Interviewer: A glutamate stands out on one helix of this site, flanked by a leucine and a lysine. What protein is it part of?

Designer: An HTH cro/C1-type domain-containing protein from Zavarzinia, and the binder is an antibody Fv. All the structures and binding outcomes here are computed, not measured.

Interviewer: The target sequence is: MSAARALFAVVTALAQARLEKGLTLEAVASRVGVSAQALDQWERRQVMPRLENLFGWARALGMTIRVTSGEDQ

The starting binder is: VH: QVQLVQSGAEVQKPGASVKVSCKASGYDFDLHGMNWVRQATGQGLEWMGWMLPILGLVGYAQKFQGRVTLTRNTSISTAYMELTSLRSEDTAVYYCATLILYPKGRPTLREYWGQGTLVTVSS VL: DIQLTQSPSSLSASVGDSVTITCRASQGIGKLLAWYQQRPGKVPEVLIYAASTLQSGVPSRFSGSGSGTDFTLTISSLQPEDVATYYCQKRSRGPNTFGQGTRLEIK

Structure prediction before any mutation:
Amino acid sequence: MSAARALFAVVTALAQARLEKGLTLEAVASRVGVSAQALDQWERRQVMPRLENLFGWARALGMTIRVTSGEDQ
Amino acid sequence: QVQLVQSGAEVQKPGASVKVSCKASGYDFDLHGMNWVRQATGQGLEWMGWMLPILGLVGYAQKFQGRVTLTRNTSISTAYMELTSLRSEDTAVYYCATLILYPKGRPTLREYWGQGTLVTVSS
Amino acid sequence: DIQLTQSPSSLSASVGDSVTITCRASQGIGKLLAWYQQRPGKVPEVLIYAASTLQSGVPSRFSGSGSGTDFTLTISSLQPEDVATYYCQKRSRGPNTFGQGTRLEIK
């Protein structure tokens, strides 16, 4: 599994979480500290978020990104 | 264009196992979780479990823990549900379903269901 | 696991009526609730997700409201094609529990 594919899985999960919670791009982007346009581009996989923004995005949705041993998968 | 095409109806005896397949097309299979839901004749919907194909992550309903196994073959975009130690009350239509993110245009979610697979358990 | 209880279990109404179906969760689930329609002999279809967001292509006579533990589905100006069983579903990382269903018939 490539790192790019793993990142796409995270981005897909975060975008789905926003829509499932009924939150707007504007509300989530404000919590992250970016423009709504930037968040839209992330959700469309047109631009990949920088690492700090990925963690901020998860936090804005009440989610946590964790690193675990691949052996636990 | 999204399609979930399930394997055909099955008849099994009590104590046997069944494996239902769900072939996906028209979307990125690896990145979207696949749910399995069943419905006995004249009864309600019962969620069985969920699997994320890219990582093989699974979550099972407590009722089915130990009897259900969800797997996939990503090279052919196919998900599988195996149910063991079958009983007559397992007679039901089994569905796969997935929630898809459409990133083009306005981002939206849409849920797609397979056509269902009747599993009959009879002595 | 969180239980979902729908009310009523069944109802009968006339074309043009407004009907309301409720779903109660045993614990708070925010707005993580969907409503489904299953017409006789058909697969279930989503009507509403995120408690109140109408799925694309669903007629505007369907609406959803609520958050936390109490949710409602309202069908205004009931049509003959609305004969179906309606389900609520908790929509989080598993378990995605369904309510027991509400059967709607037209008089």

Numbering runs sequentially along each chain. Heavy-chain P107, in CDR-H3, only grazes the target's L19, D40, E43 and R44. Is binding impaired by P107L?

Designer: Not at all; it's predicted to be enhanced, and this mutant becomes the running best. Leucine packs against target L19 and E43, probably reaching a surface that proline is too short to cover.

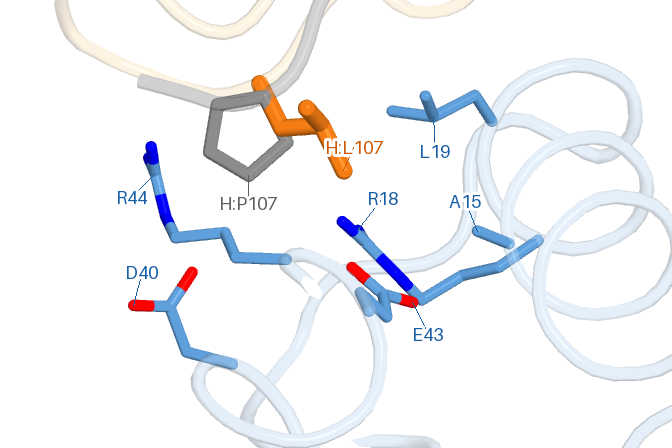
Heavy-chain P107L near target L19, E43 and R44, with the old side chain gray, the new one orange and the target's residues blue. These views use one predicted model apiece and draw its polar contacts as dashes; the text follows the consensus of the predictions, so the two can differ.

Interviewer: Heavy-chain L31 rests on target R5, F8 and A9. Heavy-chain L99 and L109 both touch target Q16 and E20, and L109 also meets L19. Would L31I/L99A/L109I tighten or loosen the grip?

Designer: Loosen it, the prediction says. The first isoleucine loses target R5, and the other two positions lose E20. Alanine may be too small, but the changes can't be separated here.

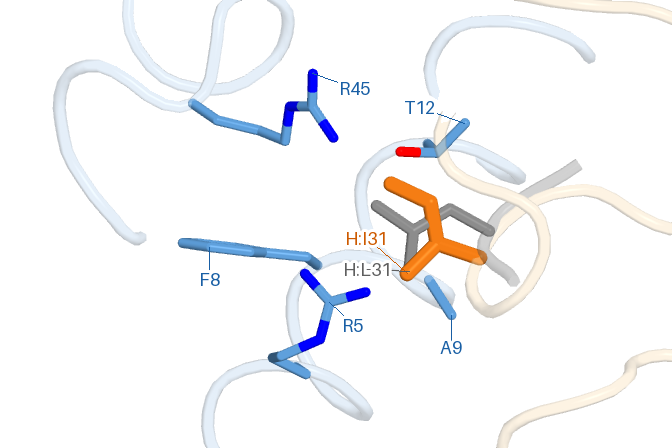
Heavy-chain L31I beside target R5, F8 and A9.

Interviewer: Light-chain L32 lies against target E20 and K21. What would you anticipate from light-chain L32S with heavy-chain L31I/L109I?

Designer: A predicted improvement, and all three carry forward. Serine hardly touches those charged residues, which may prefer it to an oily neighbor. Heavy-chain I31 keeps its predecessor's partners, and I109 covers target Q16 and L19. Both isoleucines appear in the previous mutant too, so the difference likely comes from keeping heavy-chain L99, adding the serine, or both.

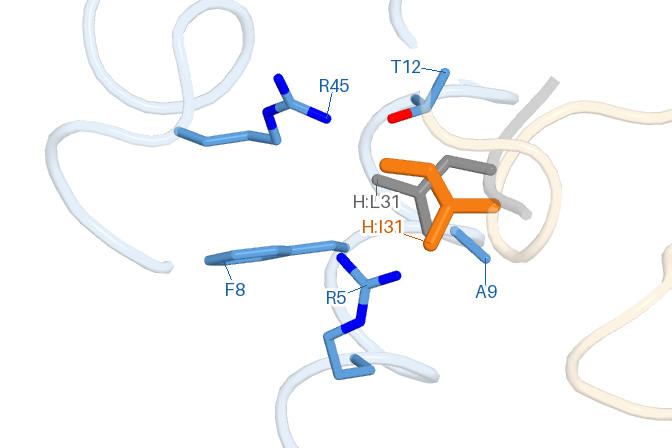
Heavy-chain L31I among target R5, F8, A9 and T12.

Interviewer: Heavy-chain H32 brushes target T12 and Q16, heavy-chain R106 brushes R44, and light-chain A50 sits against E20. After heavy-chain H32Y/R106M and light-chain A50M, does the binder attach better?

Designer: No, it's predicted to attach far less well. Tyrosine reaches target T12 and light-chain M50 extends to K21, but heavy-chain L99 loses its packing on Q16 and E20. Added bulk may displace it.

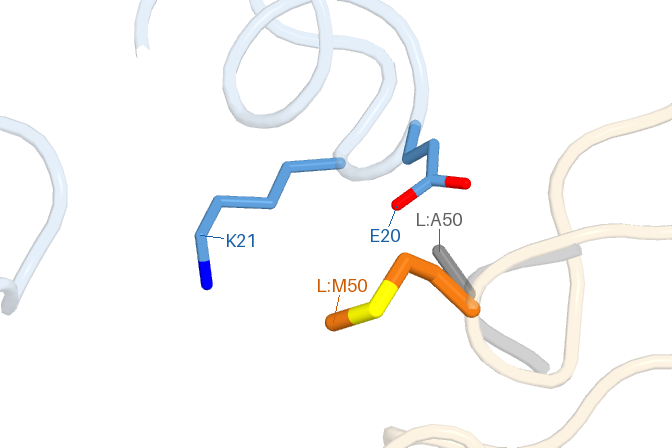
Light-chain A50M by target E20 and K21, with the old binder laid onto the new pose.

Interviewer: Heavy-chain L101 nestles against target T12 and A15. How does L101M look?

Designer: Poor; modelled binding deteriorates. Methionine keeps both partners, though heavy-chain I31 slips off target R5. Perhaps a more flexible side chain costs more to hold still.

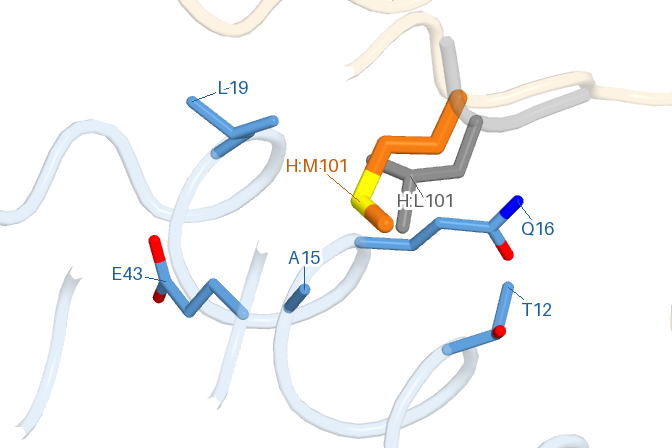
Heavy-chain L101M near target T12 and A15.

Interviewer: Heavy-chain I31 covers target R5, F8 and A9, H32 skims T12 and Q16, and I109 covers Q16 and L19. State how heavy-chain I31S/H32Q/I109Q alters the interaction.

Designer: The predicted interaction is greatly diminished. Serine retains only target A9, and heavy-chain Q32 stays peripheral. Heavy-chain Q109 hydrogen-bonds to target E20 but leaves Q16. Lost nonpolar packing plausibly outweighs the new bond.

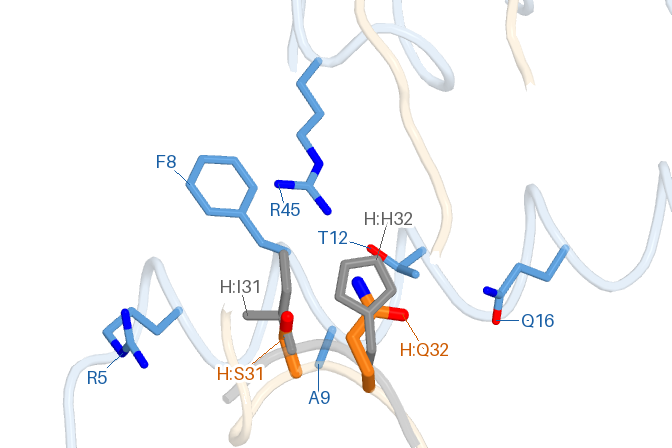
Heavy-chain I31S/H32Q with target F8, A9, T12 and Q16.

Interviewer: Light-chain Y49, in the framework, just reaches target L19. Is binding impaired by light-chain Y49F with heavy-chain I31V?

Designer: No, it's predicted to be preserved, so the running best stays. Valine gives up target R5 but holds F8 and A9, which may be the part that matters. Phenylalanine remains marginal.

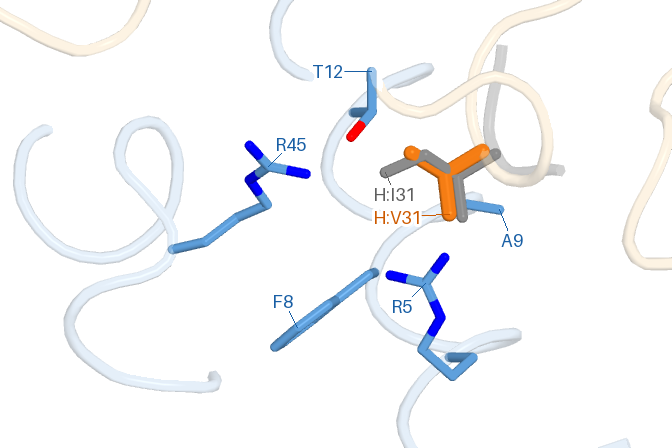
Heavy-chain I31V beside target R5, F8 and A9.

Interviewer: Return to heavy-chain R106, glancing off target R44, and light-chain A50, on E20. Would heavy-chain R106W with light-chain A50Q tighten or loosen the grip?

Designer: Loosen it considerably, in the model. Tryptophan finds no lasting contact, while glutamine spreads over target E20 and K21. Both mutants that remove this arginine and enlarge this alanine fare badly, so either could be responsible.

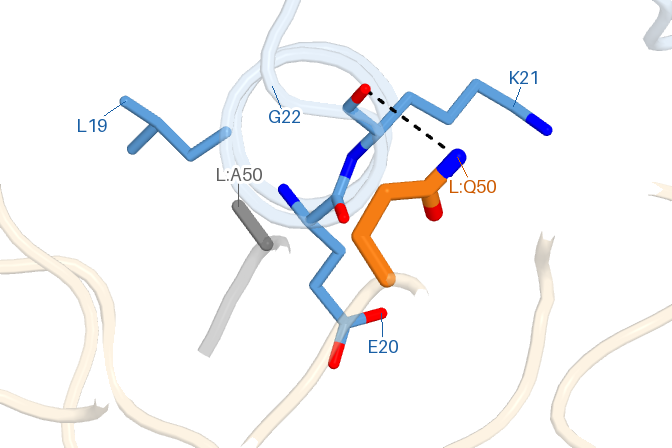
Light-chain A50Q next to target E20 and K21.

Interviewer: What would you anticipate from I109K alone, replacing the heavy-chain isoleucine on target Q16 and L19?

Designer: A steep predicted decline. Lysine keeps target L19 and forms a salt bridge with E20, but loses Q16, and light-chain A50 comes off E20. Burying a charge means stripping away water, a cost the bridge probably doesn't repay.

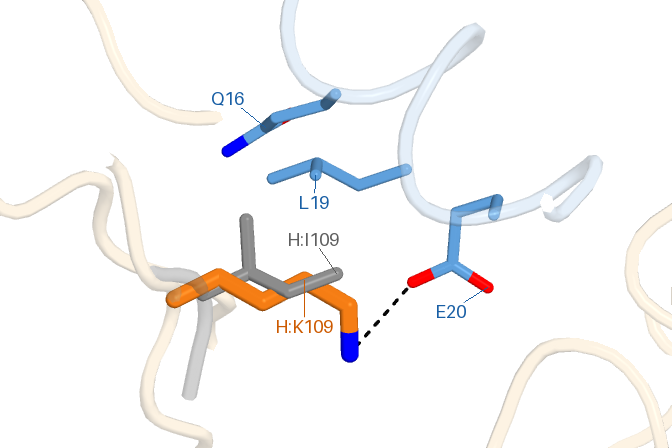
Heavy-chain I109K with target Q16, L19 and E20.

Interviewer: Light-chain R93, in CDR-L3, has no stable target contact. Does the binder attach better after R93M?

Designer: No, about as before by prediction, and the change isn't kept. Methionine meets target M63, but that outlying contact seems to add little.

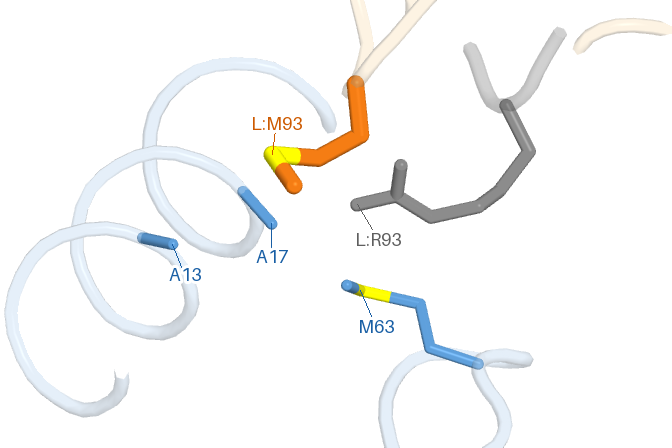
Light-chain R93M near target M63, with the old binder laid onto the new pose.

Interviewer: Heavy-chain L55 touches target M1, heavy-chain L101 touches T12 and A15, and light-chain S32 skims E20 and K21. How does heavy-chain L55F/L101E with light-chain S32H look?

Designer: Very poor; computed binding drops sharply. Phenylalanine shifts to target A6 and histidine leans on K21. Glutamate trades its packing for a hydrogen bond to target Q16 and a salt bridge with R45. Uncovering T12 and A15 may hurt, though all three changes are suspects.

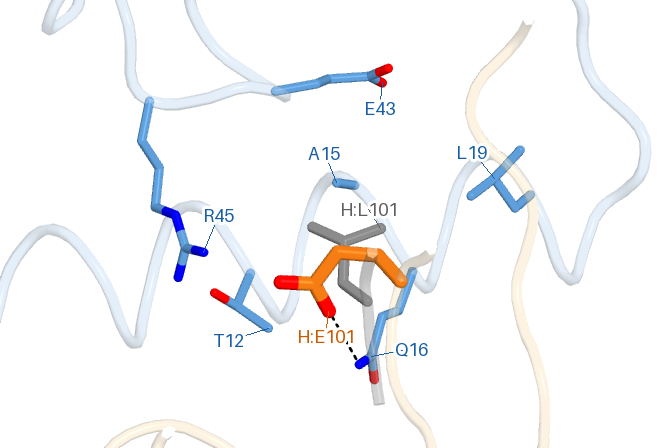
Heavy-chain L101E among target T12, A15, Q16 and R45.

Interviewer: Heavy-chain L107 now lies across target L19, E43 and R44. State how L107Y alters the interaction.

Designer: It's diminished in the prediction. Tyrosine keeps those partners and hydrogen-bonds to target E43, yet heavy-chain L101 loses A15 and heavy-chain I31 loses R5. The ring may nudge the binder out of place.

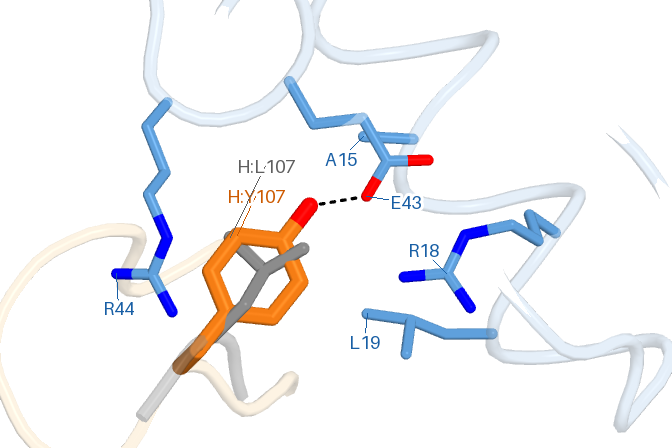
Heavy-chain L107Y against target L19, E43 and R44.

Interviewer: Heavy-chain L99 packs against target Q16 and E20, and its backbone hydrogen-bonds to Q16. Is binding impaired by changing it along with the two isoleucines, in heavy-chain I31E/L99I/I109T?

Designer: Yes, severely, as modelled. Glutamate gains a salt bridge with target R45, but heavy-chain I99 keeps only the backbone bond and threonine scarcely reaches target Q16 or L19. Thinner packing along that helix is a likely cause.

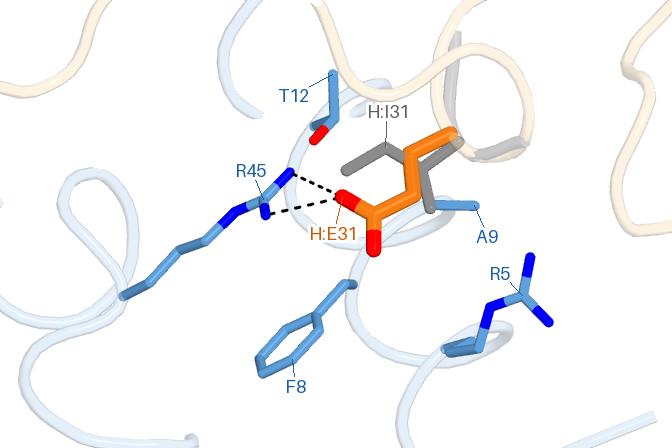
Heavy-chain I31E near target F8, A9 and R45.

Interviewer: Light-chain R91 packs against target E20 and forms a salt bridge with it, while light-chain S32 hovers near E20 and K21. Would S32P/R91Y tighten or loosen the grip?

Designer: It's expected to loosen it greatly. Proline touches target K21. Tyrosine still lies on E20 and bonds to its backbone, but can't balance its charge. I suspect the missing bridge, though proline could also distort its loop.

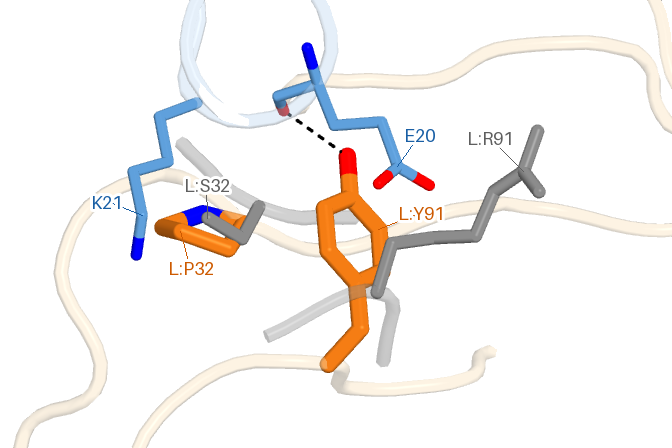
Light-chain S32P/R91Y beside target E20 and K21.

Interviewer: Heavy-chain D28 makes a salt bridge with target R5. Heavy-chain P103 rests on target R44 and bonds to it through the backbone. What would you anticipate from D28A/P103T?

Designer: A predicted improvement, giving a new running best. Alanine nearly lets go of target R5, and threonine keeps both interactions with R44. The contacts don't explain the gain, and neither change is isolated.

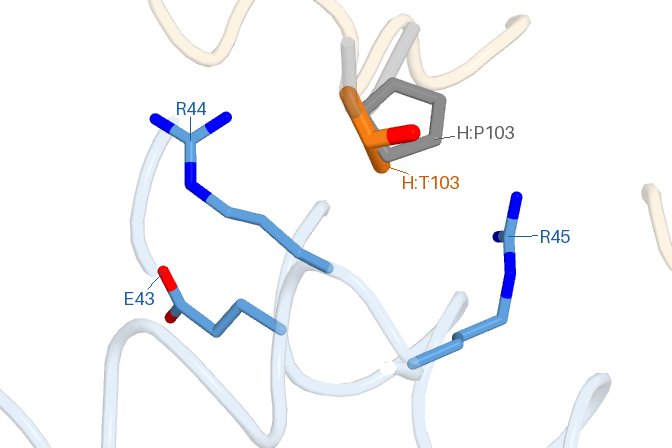
Heavy-chain P103T near target E43, R44 and R45.

Interviewer: Like heavy-chain T103, G105 has a backbone bond to target R44, while L101 sits on T12 and A15. Does the binder attach better after heavy-chain L101V/T103A/G105L?

Designer: No, less well by prediction. Valine swaps target A15 for Q16, alanine almost leaves R44, and leucine keeps the backbone bond. Heavy-chain L99 loses its bond to target Q16, suggesting the loop shifts.

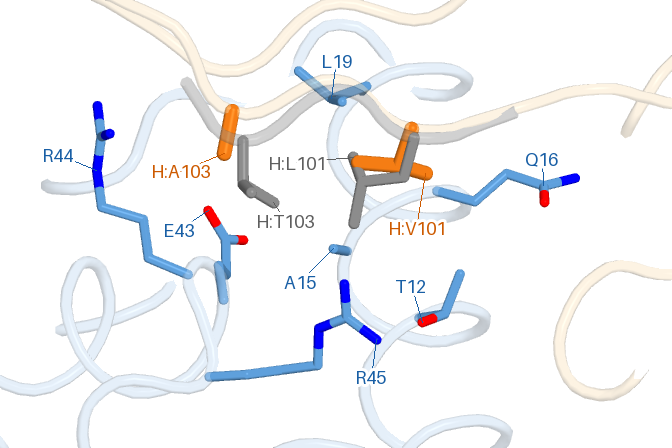
Heavy-chain L101V/T103A with target T12, A15, Q16 and R44.

Interviewer: Heavy-chain L99 contacts target Q16 and E20, and light-chain S32 lightly meets E20 and K21. How does heavy-chain L99D with light-chain S32R look?

Designer: Poor; predicted binding weakens. Aspartate keeps the backbone bond but sits near target E20, and arginine presses on K21. Both put like charges together, so repulsion is a reasonable guess.

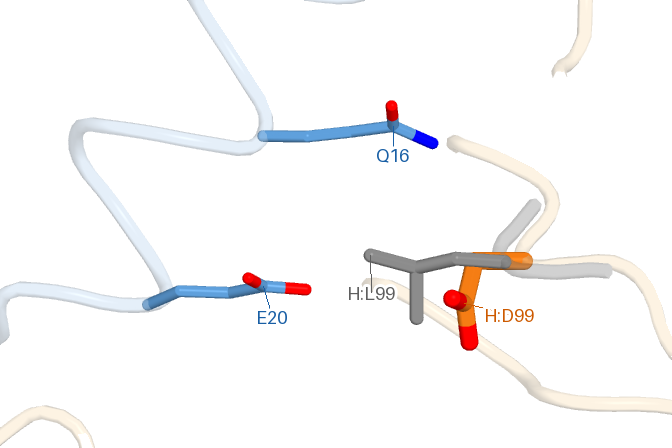
Heavy-chain L99D beside target Q16 and E20.

Interviewer: Which design comes out best overall?

Designer: The one with heavy-chain D28A/L31I/P103T/P107L/L109I and light-chain L32S. It's predicted to bind far better than the start, with a confidently modelled interface.

Its sequence is: VH: QVQLVQSGAEVQKPGASVKVSCKASGYAFDIHGMNWVRQATGQGLEWMGWMLPILGLVGYAQKFQGRVTLTRNTSISTAYMELTSLRSEDTAVYYCATLILYTKGRLTIREYWGQGTLVTVSS VL: DIQLTQSPSSLSASVGDSVTITCRASQGIGKSLAWYQQRPGKVPEVLIYAASTLQSGVPSRFSGSGSGTDFTLTISSLQPEDVATYYCQKRSRGPNTFGQGTRLEIK

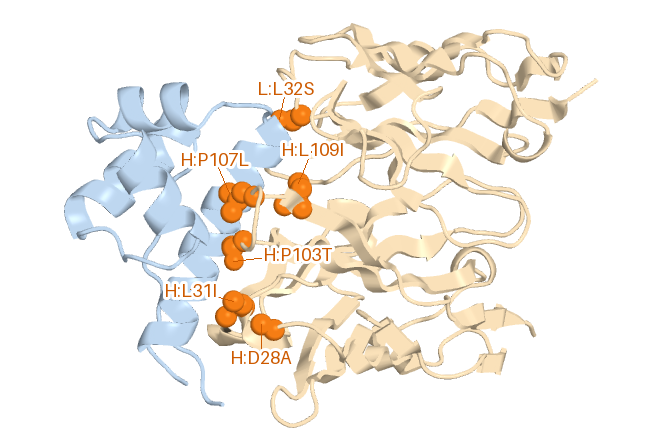
The final complex, with the target pale blue, the binder pale orange and side chains that differ from the start as orange spheres.

Interviewer: What does this target want from a binder?

Designer: The predictions favor medium-sized aliphatic side chains along its helices. That means heavy-chain isoleucine or valine at 31 on target F8 and A9, and leucines at heavy-chain 99, 101 and 107, covering target Q16 and E20, T12 and A15, and L19 and E43 respectively. Heavy-chain 109 suits isoleucine against target Q16 and L19.

The best design also pairs light-chain R91 with target E20 and heavy-chain D30 with R5, and holds target R44 through the backbones of heavy-chain T103 and G105. Light-chain 32 and 50 stay small, though that preference rests on combined changes.

The predictions argue against charged or polar replacements at the packing positions, an aromatic ring at heavy-chain 107, and like charges beside target E20 or K21. Here, a new salt bridge or hydrogen bond is no assurance of better predicted binding when packing is lost with it.